# Fitting a nanobody to a urease accessory protein

The surface this nanobody covers belongs to a urease accessory protein from the fungal family Lyophyllaceae. It takes in the end of a helix, the loop that follows and some neighbouring strands.

Target sequence, possibly one domain of the protein: MQNMTFSVSMDGALFLLPDPVTCFRAASYSQTQTFHLSKNASLVVLDWLTSGRMSMGEEWVFSRYHSTNELWAEGRRVAKDVMLLDEQVNLTSNLPPRYMADRLAPYSCYAMVILYGPLVQYTIRHLSTQYDQISIFKTKAPAEMIWSLSPLAGQGAIIRVAGKETEVVKTWLKQSLVDLQEAVGNDVYRIAFI

Starting nanobody: EVQLVESGGGLVQPGGSLRLSCAASGFTISSYSMAWFRQAPGKEREFVAESFTTGVVSYGASVVGRFTMSRDDSKNTVYLQMNSLRAEDTAVYYCAAGRRGGLGGRKVYWGQGTLVTVSS

Structure prediction before any mutation:
């Protein structure tokens, strides 16, 4: 289990853009991240996982993924996001078994992004407009990629993305966050999505 | 209780015009995507038009240039102005309202429909 706490000072920014977690066969992953933002601080946190492009028999073969991201702004909790993907053993329960692949099909990559603070407002506004123009009535299932945007109290949003391939999600993230590139730093931004 | 009630259907000659209305109650249309669909006898329901919350409207290929969808948030009502009507426009026209409920989820409400007949 990994537990990390981050503090972002007044007017500061934190951009956490790691590589996706790739869980191996029979592995369990557990992470808790807590972010404390001071006045006018900004945050971009990417938390994502992938099974990659392995054969169907090897996709989603890990047993548990548990990731918690908690955001506090000026002493007030703004968000707590819990992603729990768990495989149940049917020999010990009356409930039908739930395999990781059954919960995630047809998608092999999932991403969550927390955006908060003054530096991300243009990005939130732009993505909100795009989200509001996705047709509810003319969707083809299963789509290559789906995403959602949920506003947070104050100055933030949570974005969730699921895609059939890791590269689809990566490309979308790179394009969607591109207005943050100057603030992140051109080299850092390029490396995060290459 | 969410309701969508279509009105304005009827019999019209080819080349004629008709205006459909869809009055919504139980919710405010300003936060919903609104749409018109139609279903001709023996056929599957066909997309006609969609008005996004942003004000953008998208049309089906068979009606673009002839039909105009609009909304009036103050009256909680959407409209479909149908011009240059053809026999193949004969169908029951349905109003729909929708919003997304998270990743991949959605809620869609349907009206009961109003019949439009285009005949000589």
């Amino acid at each position: 289990m990994q537990n990390m706490t981050f503090s972002v000072s007044m007017d500061g920014a934190l951009f956490l853009l790691p590589d996706p977690v790739t869980c191996f066969r029979a592995a369990s992953y557990s992470q808790t991240q807590t972010f404390h933002l001071s006045k006018n601080a900004s945050l971009v946190v990417l938390d994502w996982l992938t099974s990659g492009r392995m054969s169907m028999g090897e996709e989603w073969v890990f047993s548990r993924y548990h990731s918690t991201n908690e955001l506090w702004a000026e002493g007030r909790r703004v968000a707590k996001d819990v992603m729990l993907l768990d495989e149940q053993v049917n020999l010990t329960s009356n409930l039908p078994p739930r395999y990781m692949a059954d919960r995630l099909a047809p998608y092999s990559c999932y991403a969550m992004v927390i955006l908060y603070g003054p530096l991300v407002q243009y990005t939130i506004r732009h993505l909100s407009t795009q989200y509001d123009q996705i047709s509810i009535f003319k969707t083809k299932a299963p789509a290559e990629m789906i995403w959602s945007l949920s506003p947070l109290a104050g100055q933030g949003a949570i974005i969730r993305v699921a895609g059939k391939e890791t590269e689809v999600v990566k490309t979308w993230l790179k394009q969607s966050l591109v207005d943050l590139q100057e603030a992140v730093g051109n080299d850092v931004y390029r490396i995060a999505f290459i | 209780e969410v309701q969508l009630v279509e009105s304005g259907g009827g019999l019209v000659q080819p080349g004629g015009s008709l205006r459909l209305s869809c009055a919504a109650s139980g919710f405010t249309i300003s936060s919903y995507s609104m749409a018109w669909f139609r279903q001709a006898p023996g056929k599957e329901r066909e997309f006609v038009a969609e008005s996004f919350t942003t004000g953008v409207v998208s049309y089906g290929a068979s009606v673009v240039g002839r039909f105009t969808m609009s909304r009036d948030d103050s009256k909680n009502t959407v409209y479909l102005q149908m011009n240059s009507l053809r026999a193949e426009d004969t169908a029951v026209y349905y109003c729909a309202a929708g919003r997304r409920g998270g990743l991949g989820g959605r809620k869609v409400y349907w009206g009961q429909g109003t019949l439009v007949t285009v005949s000589s």

Every structure and verdict here is computed, and none has been checked by experiment. Residues are numbered sequentially along each chain, without an antibody numbering scheme. Each candidate makes replacements in the binder and is compared with the parent sequence, the best design so far.

## CDR3 and its partners along the target loop

Problem: If Ala35→Ile/Arg100→Trp went into the binder, would the complex be more or less stable?

Solution: Far less stable, the prediction says. In the parent, Ala35 of CDR1 rests against target Phe137, and Arg100 of CDR3 lies along target Tyr131, Ile134 and Ile136. The candidate has no reliable bound position. Both new side chains are bulkier and may crowd the loop, but their effects cannot be separated.

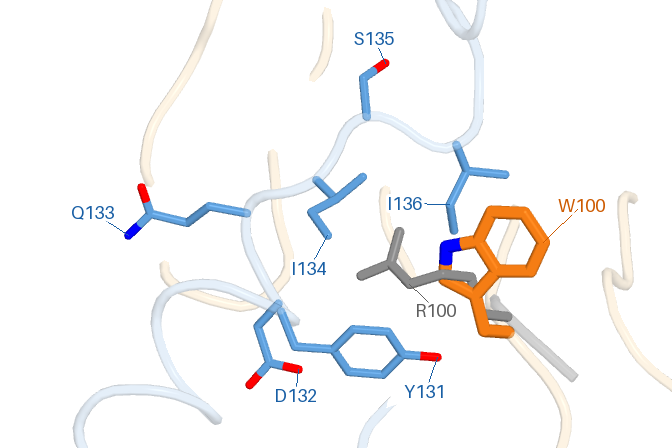
Arg100→Trp overlaid on the parent's pose near target Tyr131 to Ile136, with the old side chain gray, the new one orange and target residues blue. Here and below, any dashes link polar atoms that lie close in one sampled model; the description keeps to bonds found in a majority of the models.

Problem: Is Glu50→Tyr/Gly102→Thr expected to increase affinity for the target?

Solution: No; little change is expected. Glu50 in CDR2 hydrogen-bonds to target Ser135 and touches Phe137. Tyr50 keeps Phe137, but meets Thr129 and hydrogen-bonds to Asp132 as the binder shifts. Thr102 makes no lasting contact, and binder Phe47 and Phe52 lose their former partners. Gains and losses appear to cancel, so the parent stays.

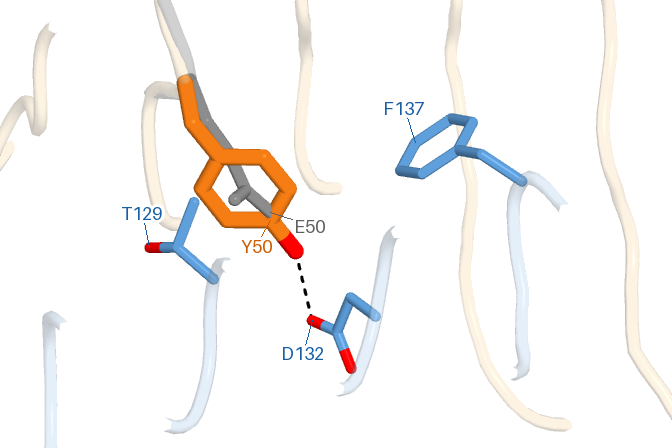
Glu50→Tyr with target Thr129, Asp132 and Phe137, the old binder overlaid on the new pose.

Problem: Would ordering Arg100→Val/Gly104→Trp give me a better binder?

Solution: No, a much worse one is predicted, with no dependable pose. Valine has little of arginine's reach along the target loop, while tryptophan adds bulk in CDR3 where Gly104 only grazes target Ile146. This pair alone cannot show which matters.

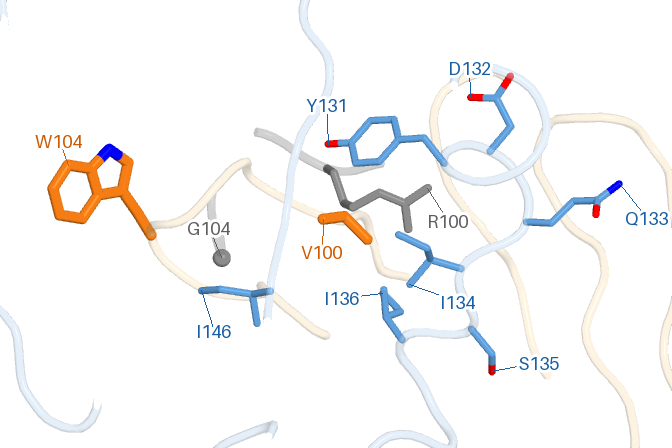
Arg100→Val/Gly104→Trp with target Tyr131 to Ile136 and Ile146.

Problem: Could you tell me whether Leu103→Asp improves affinity?

Solution: No, predicted affinity drops. Leu103 of CDR3 sits against target Tyr110, Ile146, Trp147 and Arg160 on the strands. Aspartate holds none of these contacts, and binder Arg100 also loses target Ile134. Despite the target arginine, this patch seems to favor a hydrocarbon over a short, charged side chain.

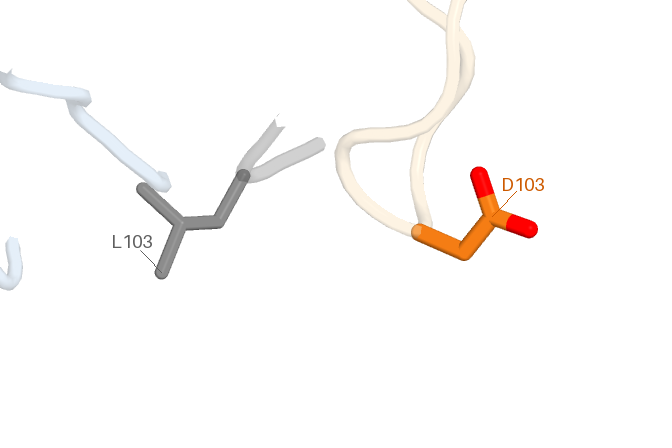
Leu103→Asp, the old binder overlaid on the new pose, with no target residue close enough to draw.

Problem: Up, down or flat: binding after Thr54→Ile/Arg100→Leu?

Solution: Sharply down in the model, which cannot place the binder with confidence. Isoleucine lacks the hydroxyl of CDR2's Thr54, a residue that hydrogen-bonds to target Gln133. Leucine shortens the side chain lying along the loop. Either could be responsible.

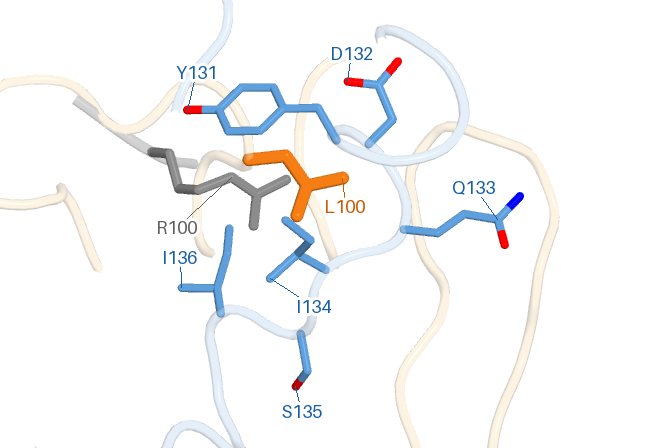
Arg100→Leu overlaid on the parent's pose near target Tyr131 to Ile136.

Problem: What is Arg99→Lys likely to do to binding?

Solution: Next to nothing, by prediction. Both side chains are long and positive, and from this CDR3 position both merely brush target Ile136. The parent keeps its arginine.

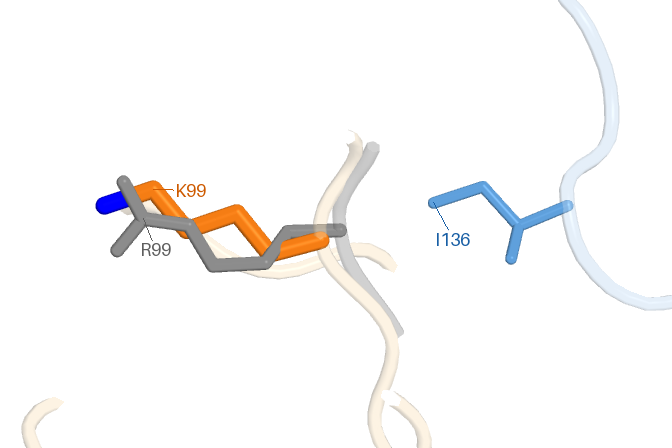
Arg99→Lys beside target Ile136.

Problem: With Thr53→Leu/Arg100→Leu, would the complex be more or less stable?

Solution: Much less stable in the calculation, and without a convincing pose. Thr53 in CDR2 hardly reaches target Asp132, so it has little contact to lose, though leucine could crowd it. Suspicion falls on replacing Arg100, which is common to every collapse so far.

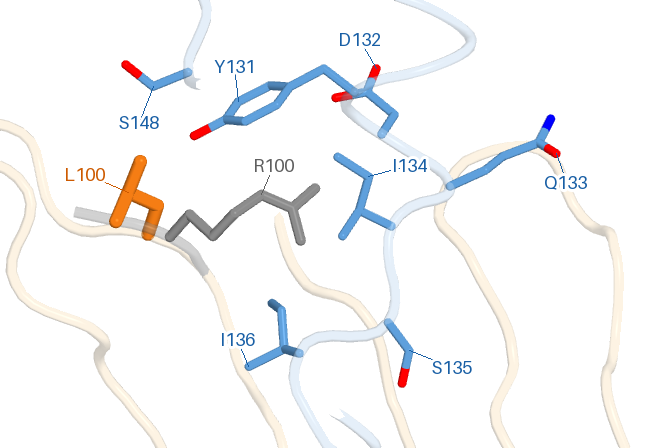
Arg100→Leu overlaid on the parent's pose near target Tyr131 to Ile136 and Ser148.

Problem: Is Arg100→Ser expected to increase affinity?

Solution: No; a large decrease is expected. This time position 100 changes alone, and that is enough to leave the pose unresolved. Serine is probably too small to cover target Tyr131, Ile134 and Ile136 as the long arginine does.

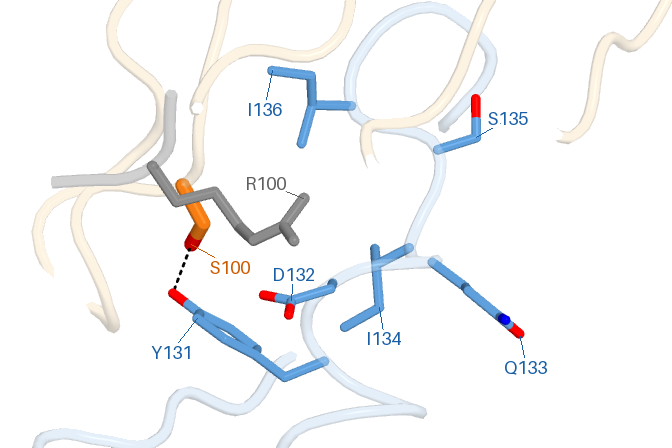
Arg100→Ser beside target Tyr131 to Ile136.

## Around target Phe137, Lys138 and Ile146

Problem: Would ordering Ser58→Tyr give me a better binder?

Solution: No, the model predicts a worse one. Ser58 in CDR2 only skims target Lys138. Tyrosine does lean against that lysine, but binder Thr54 loses its packing with target Gln133. The ring may gain one contact by unsettling another part of CDR2.

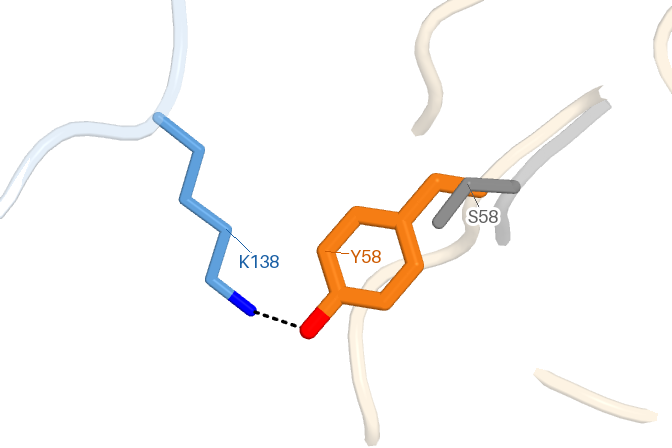
Ser58→Tyr beside target Lys138.

Problem: Does Ala35→Ser/Gly104→Leu improve affinity?

Solution: No, computed affinity is about steady. Serine is small enough to keep alanine's contact with target Phe137, and Leu104 settles against target Ile146, which glycine scarcely reaches. Binder Val56 gains target Gln133, while binder Val108 loses Phe137. Neither replacement is kept.

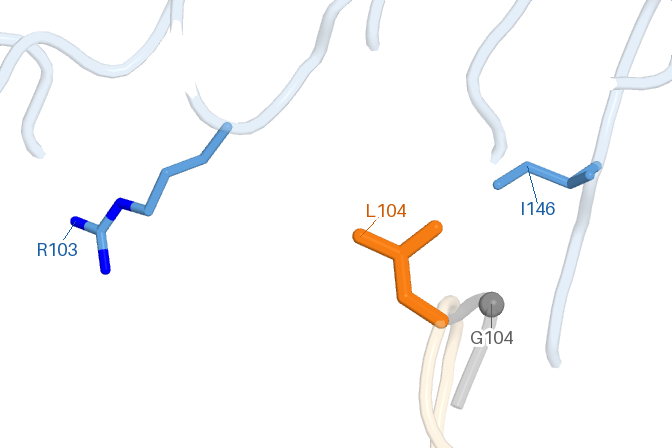
Gly104→Leu with target Arg103 and Ile146.

Problem: Up, down or flat: binding after Gly102→Asn?

Solution: Far down, as predicted, with no trustworthy pose. Gly102 makes only glancing contact with target Tyr131 and Ser148, so lost contacts do not explain this. Space or backbone shape in CDR3 may be limiting. Threonine is tolerated here, but alongside Glu50→Tyr and in a shifted pose.

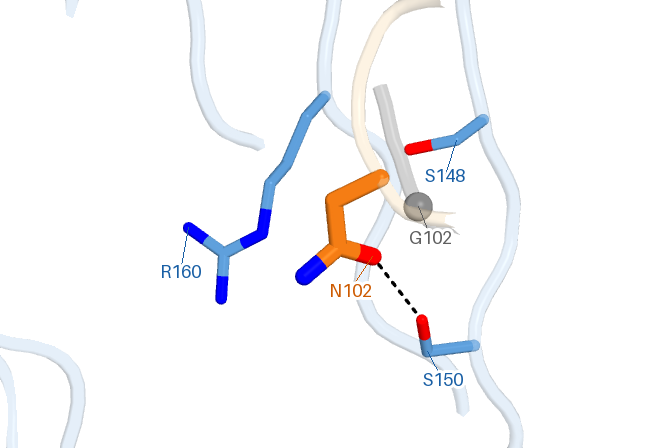
Gly102→Asn near target Ser148, Ser150 and Arg160.

Problem: What is Ala96→Arg/Arg99→Tyr likely to do to binding?

Solution: Diminish it greatly, according to the model, which finds no clear way to dock the candidate. Ala96, at the base of CDR3, touches target Phe137, where a long, charged arginine plausibly has no room. Tyrosine's effect at the lightly engaged position 99 cannot be judged separately.

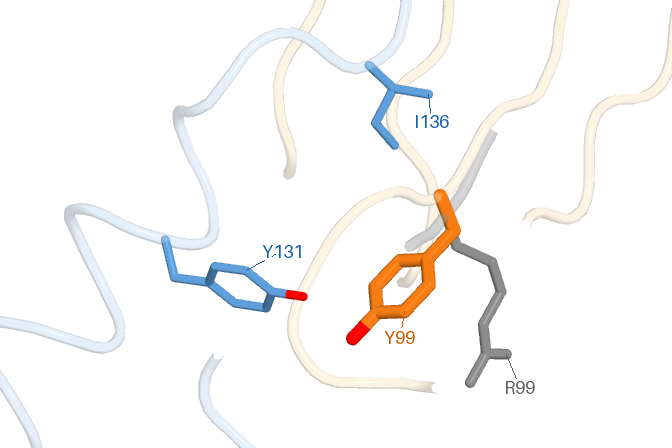
Arg99→Tyr overlaid on the parent's pose near target Tyr131 and Ile136.

Problem: If Ser33→Thr/Gly104→Trp went into the binder, would the complex be more or less stable?

Solution: More stable, the prediction says. In CDR1, threonine's extra methyl group accompanies a firmer contact with target Phe137. Trp104 spreads across target Tyr107 and Ile146, surface that glycine leaves largely unused. Binder Glu50 gains a hydrogen bond to the Phe137 backbone and Val56 meets target Gln133, although Arg100 loses target Ile134.

The two replacements share the credit and enter the parent sequence. The earlier collapse with Trp104 now looks more attributable to its companion, Arg100→Val.

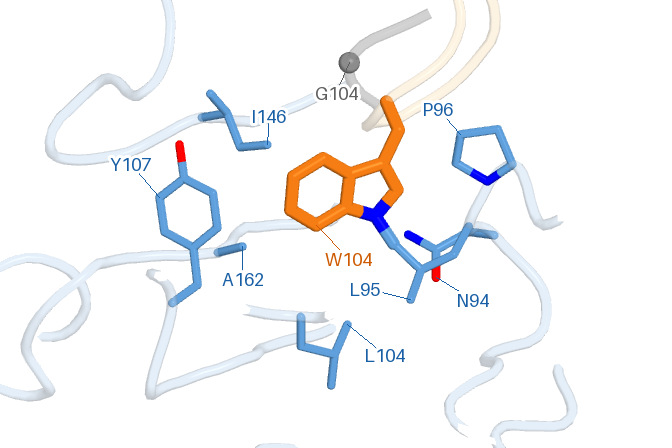
Gly104→Trp among target residues including Leu104, Tyr107, Ile146 and Ala162.

Problem: Is Ser58→Asp/Gly101→Ile expected to increase affinity?

Solution: Yes, an increase is expected. In the current parent, Ser58 hydrogen-bonds to target Lys138. Aspartate turns this into a salt bridge, offering a charge that tyrosine lacks. Position 101 has no lasting target contact before or after, though isoleucine could influence the shape of CDR3, and binder Trp104 now reaches target Ala162. The salt bridge is the most visible explanation, but it is not tested alone. Both replacements carry forward.

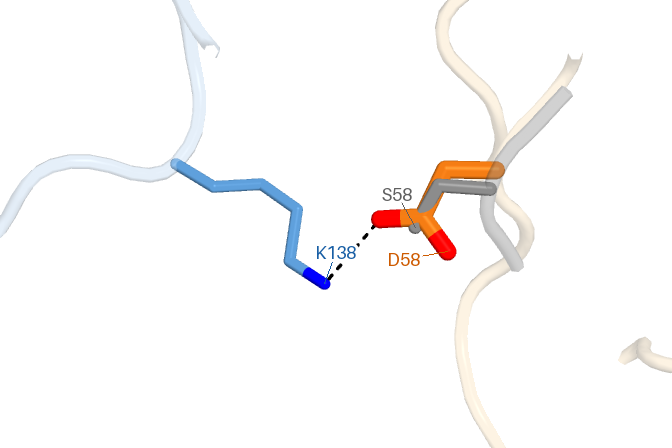
Ser58→Asp beside target Lys138.

## The target loop and the adjoining strands

Problem: Would ordering Arg100→Phe give me a better binder?

Solution: Yes, a better binder is predicted, and this becomes the parent. Arginine lies along target Tyr131, Ile134 and Ile136, whereas phenylalanine covers Ile134, Ser135 and Ile136. Binder Arg106 picks up contact with Ile136, and Glu50 trades hydrogen bonds to the loop's backbone for a salt bridge with target Lys138.

A positive charge is thus unnecessary here in this parent. A flat ring may suit the two isoleucines, with serine, valine and leucine offering too little reach and tryptophan too much bulk. However, those four appear in an earlier parent, and all but serine come with a second replacement.

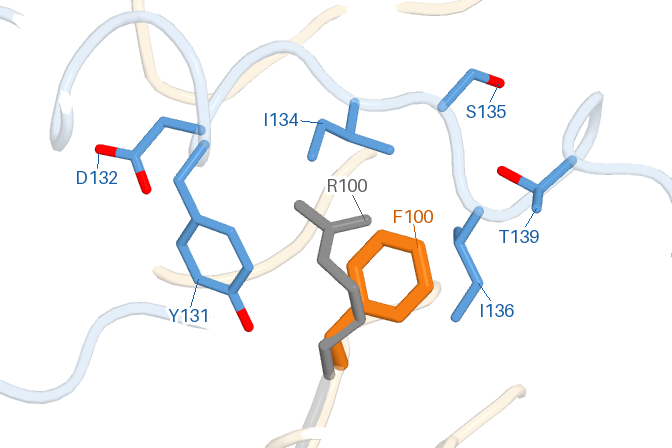
Arg100→Phe among target residues including Tyr131, Ile134, Ser135 and Ile136.

Problem: Could you tell me whether Phe52→Leu improves affinity?

Solution: No, modelled affinity falls. The ring of Phe52 in CDR2 spans target Gln133 and Ser135, but leucine reaches only Gln133. Binder Thr54 loses its hydrogen bond to Gln133, and Glu50 gives up its salt bridge while regaining some loop contacts. The ring seems to help hold its neighbours in place, so it stays.

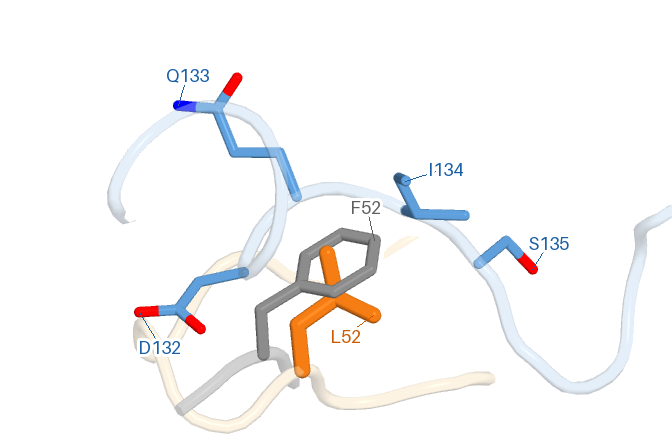
Phe52→Leu beside target Asp132 to Ser135.

Problem: Up, down or flat: binding after Arg106→Ala?

Solution: Flat, in the prediction. Arg106 of CDR3 rests on target Ile136, which alanine hardly reaches. The contact appears dispensable, perhaps because binder Phe100 also covers that residue. The parent is unchanged.

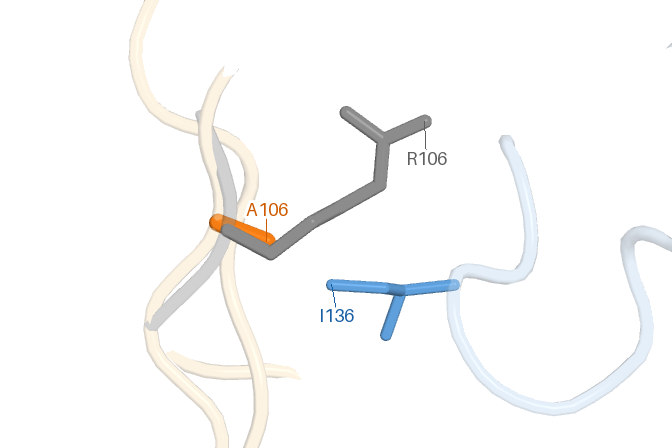
Arg106→Ala beside target Ile136.

Problem: What is Leu103→Ile likely to do to binding?

Solution: Likely nothing, the model suggests. Isoleucine keeps target Ile146, Trp147 and Arg160, and exchanges Tyr110 for Val161 and Ala162, while binder Phe100 loses target Ser135. Set beside the aspartate result, this suggests that hydrophobic character matters more than exact branching. Leucine stays.

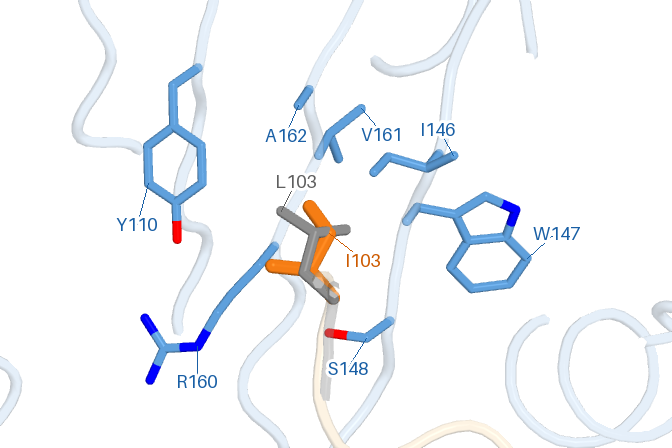
Leu103→Ile with target Tyr110, Ile146 to Ser148 and Arg160 to Ala162.

## The whole interface

The best design carries Ser33→Thr/Ser58→Asp/Arg100→Phe/Gly101→Ile/Gly104→Trp. It is predicted to bind far better than the starting nanobody, with a confidently modelled interface.

Final sequence: EVQLVESGGGLVQPGGSLRLSCAASGFTISSYTMAWFRQAPGKEREFVAESFTTGVVDYGASVVGRFTMSRDDSKNTVYLQMNSLRAEDTAVYYCAAGRFIGLWGRKVYWGQGTLVTVSS

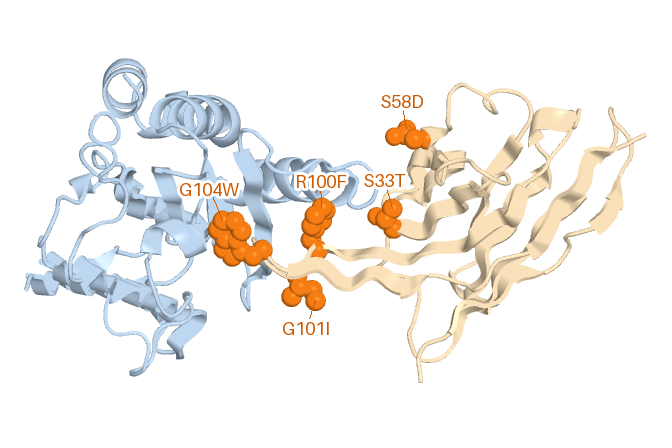
The final complex, with the target pale blue, the binder pale orange and side chains that differ from the start as orange spheres.

The predictions favor a binder that grips both the loop and the strands. On the loop, target Ile134 to Ile136 suit phenylalanine at binder position 100. Target Phe137 is enclosed by framework Phe37 and the small side chains at binder positions 33, 35 and 96. On the strands, the predictions favor leucine or isoleucine at 103, with tryptophan at 104 extending across target Ile146, Tyr107 and Ala162.

Polar partners complete the fit. Binder Glu50 and Asp58 pair with target Lys138, and Thr54 hydrogen-bonds to target Gln133, apparently supported by the ring of Phe52. Binder positions 99 and 106 look more forgiving, accepting lysine and alanine respectively.

The predictions argue against serine at 100, aspartate at 103, asparagine at 102, tyrosine at 58 and leucine at 52. Less firmly, since the evidence comes from paired replacements, they also discourage valine, leucine or tryptophan at 100 and added bulk at 35 or 96.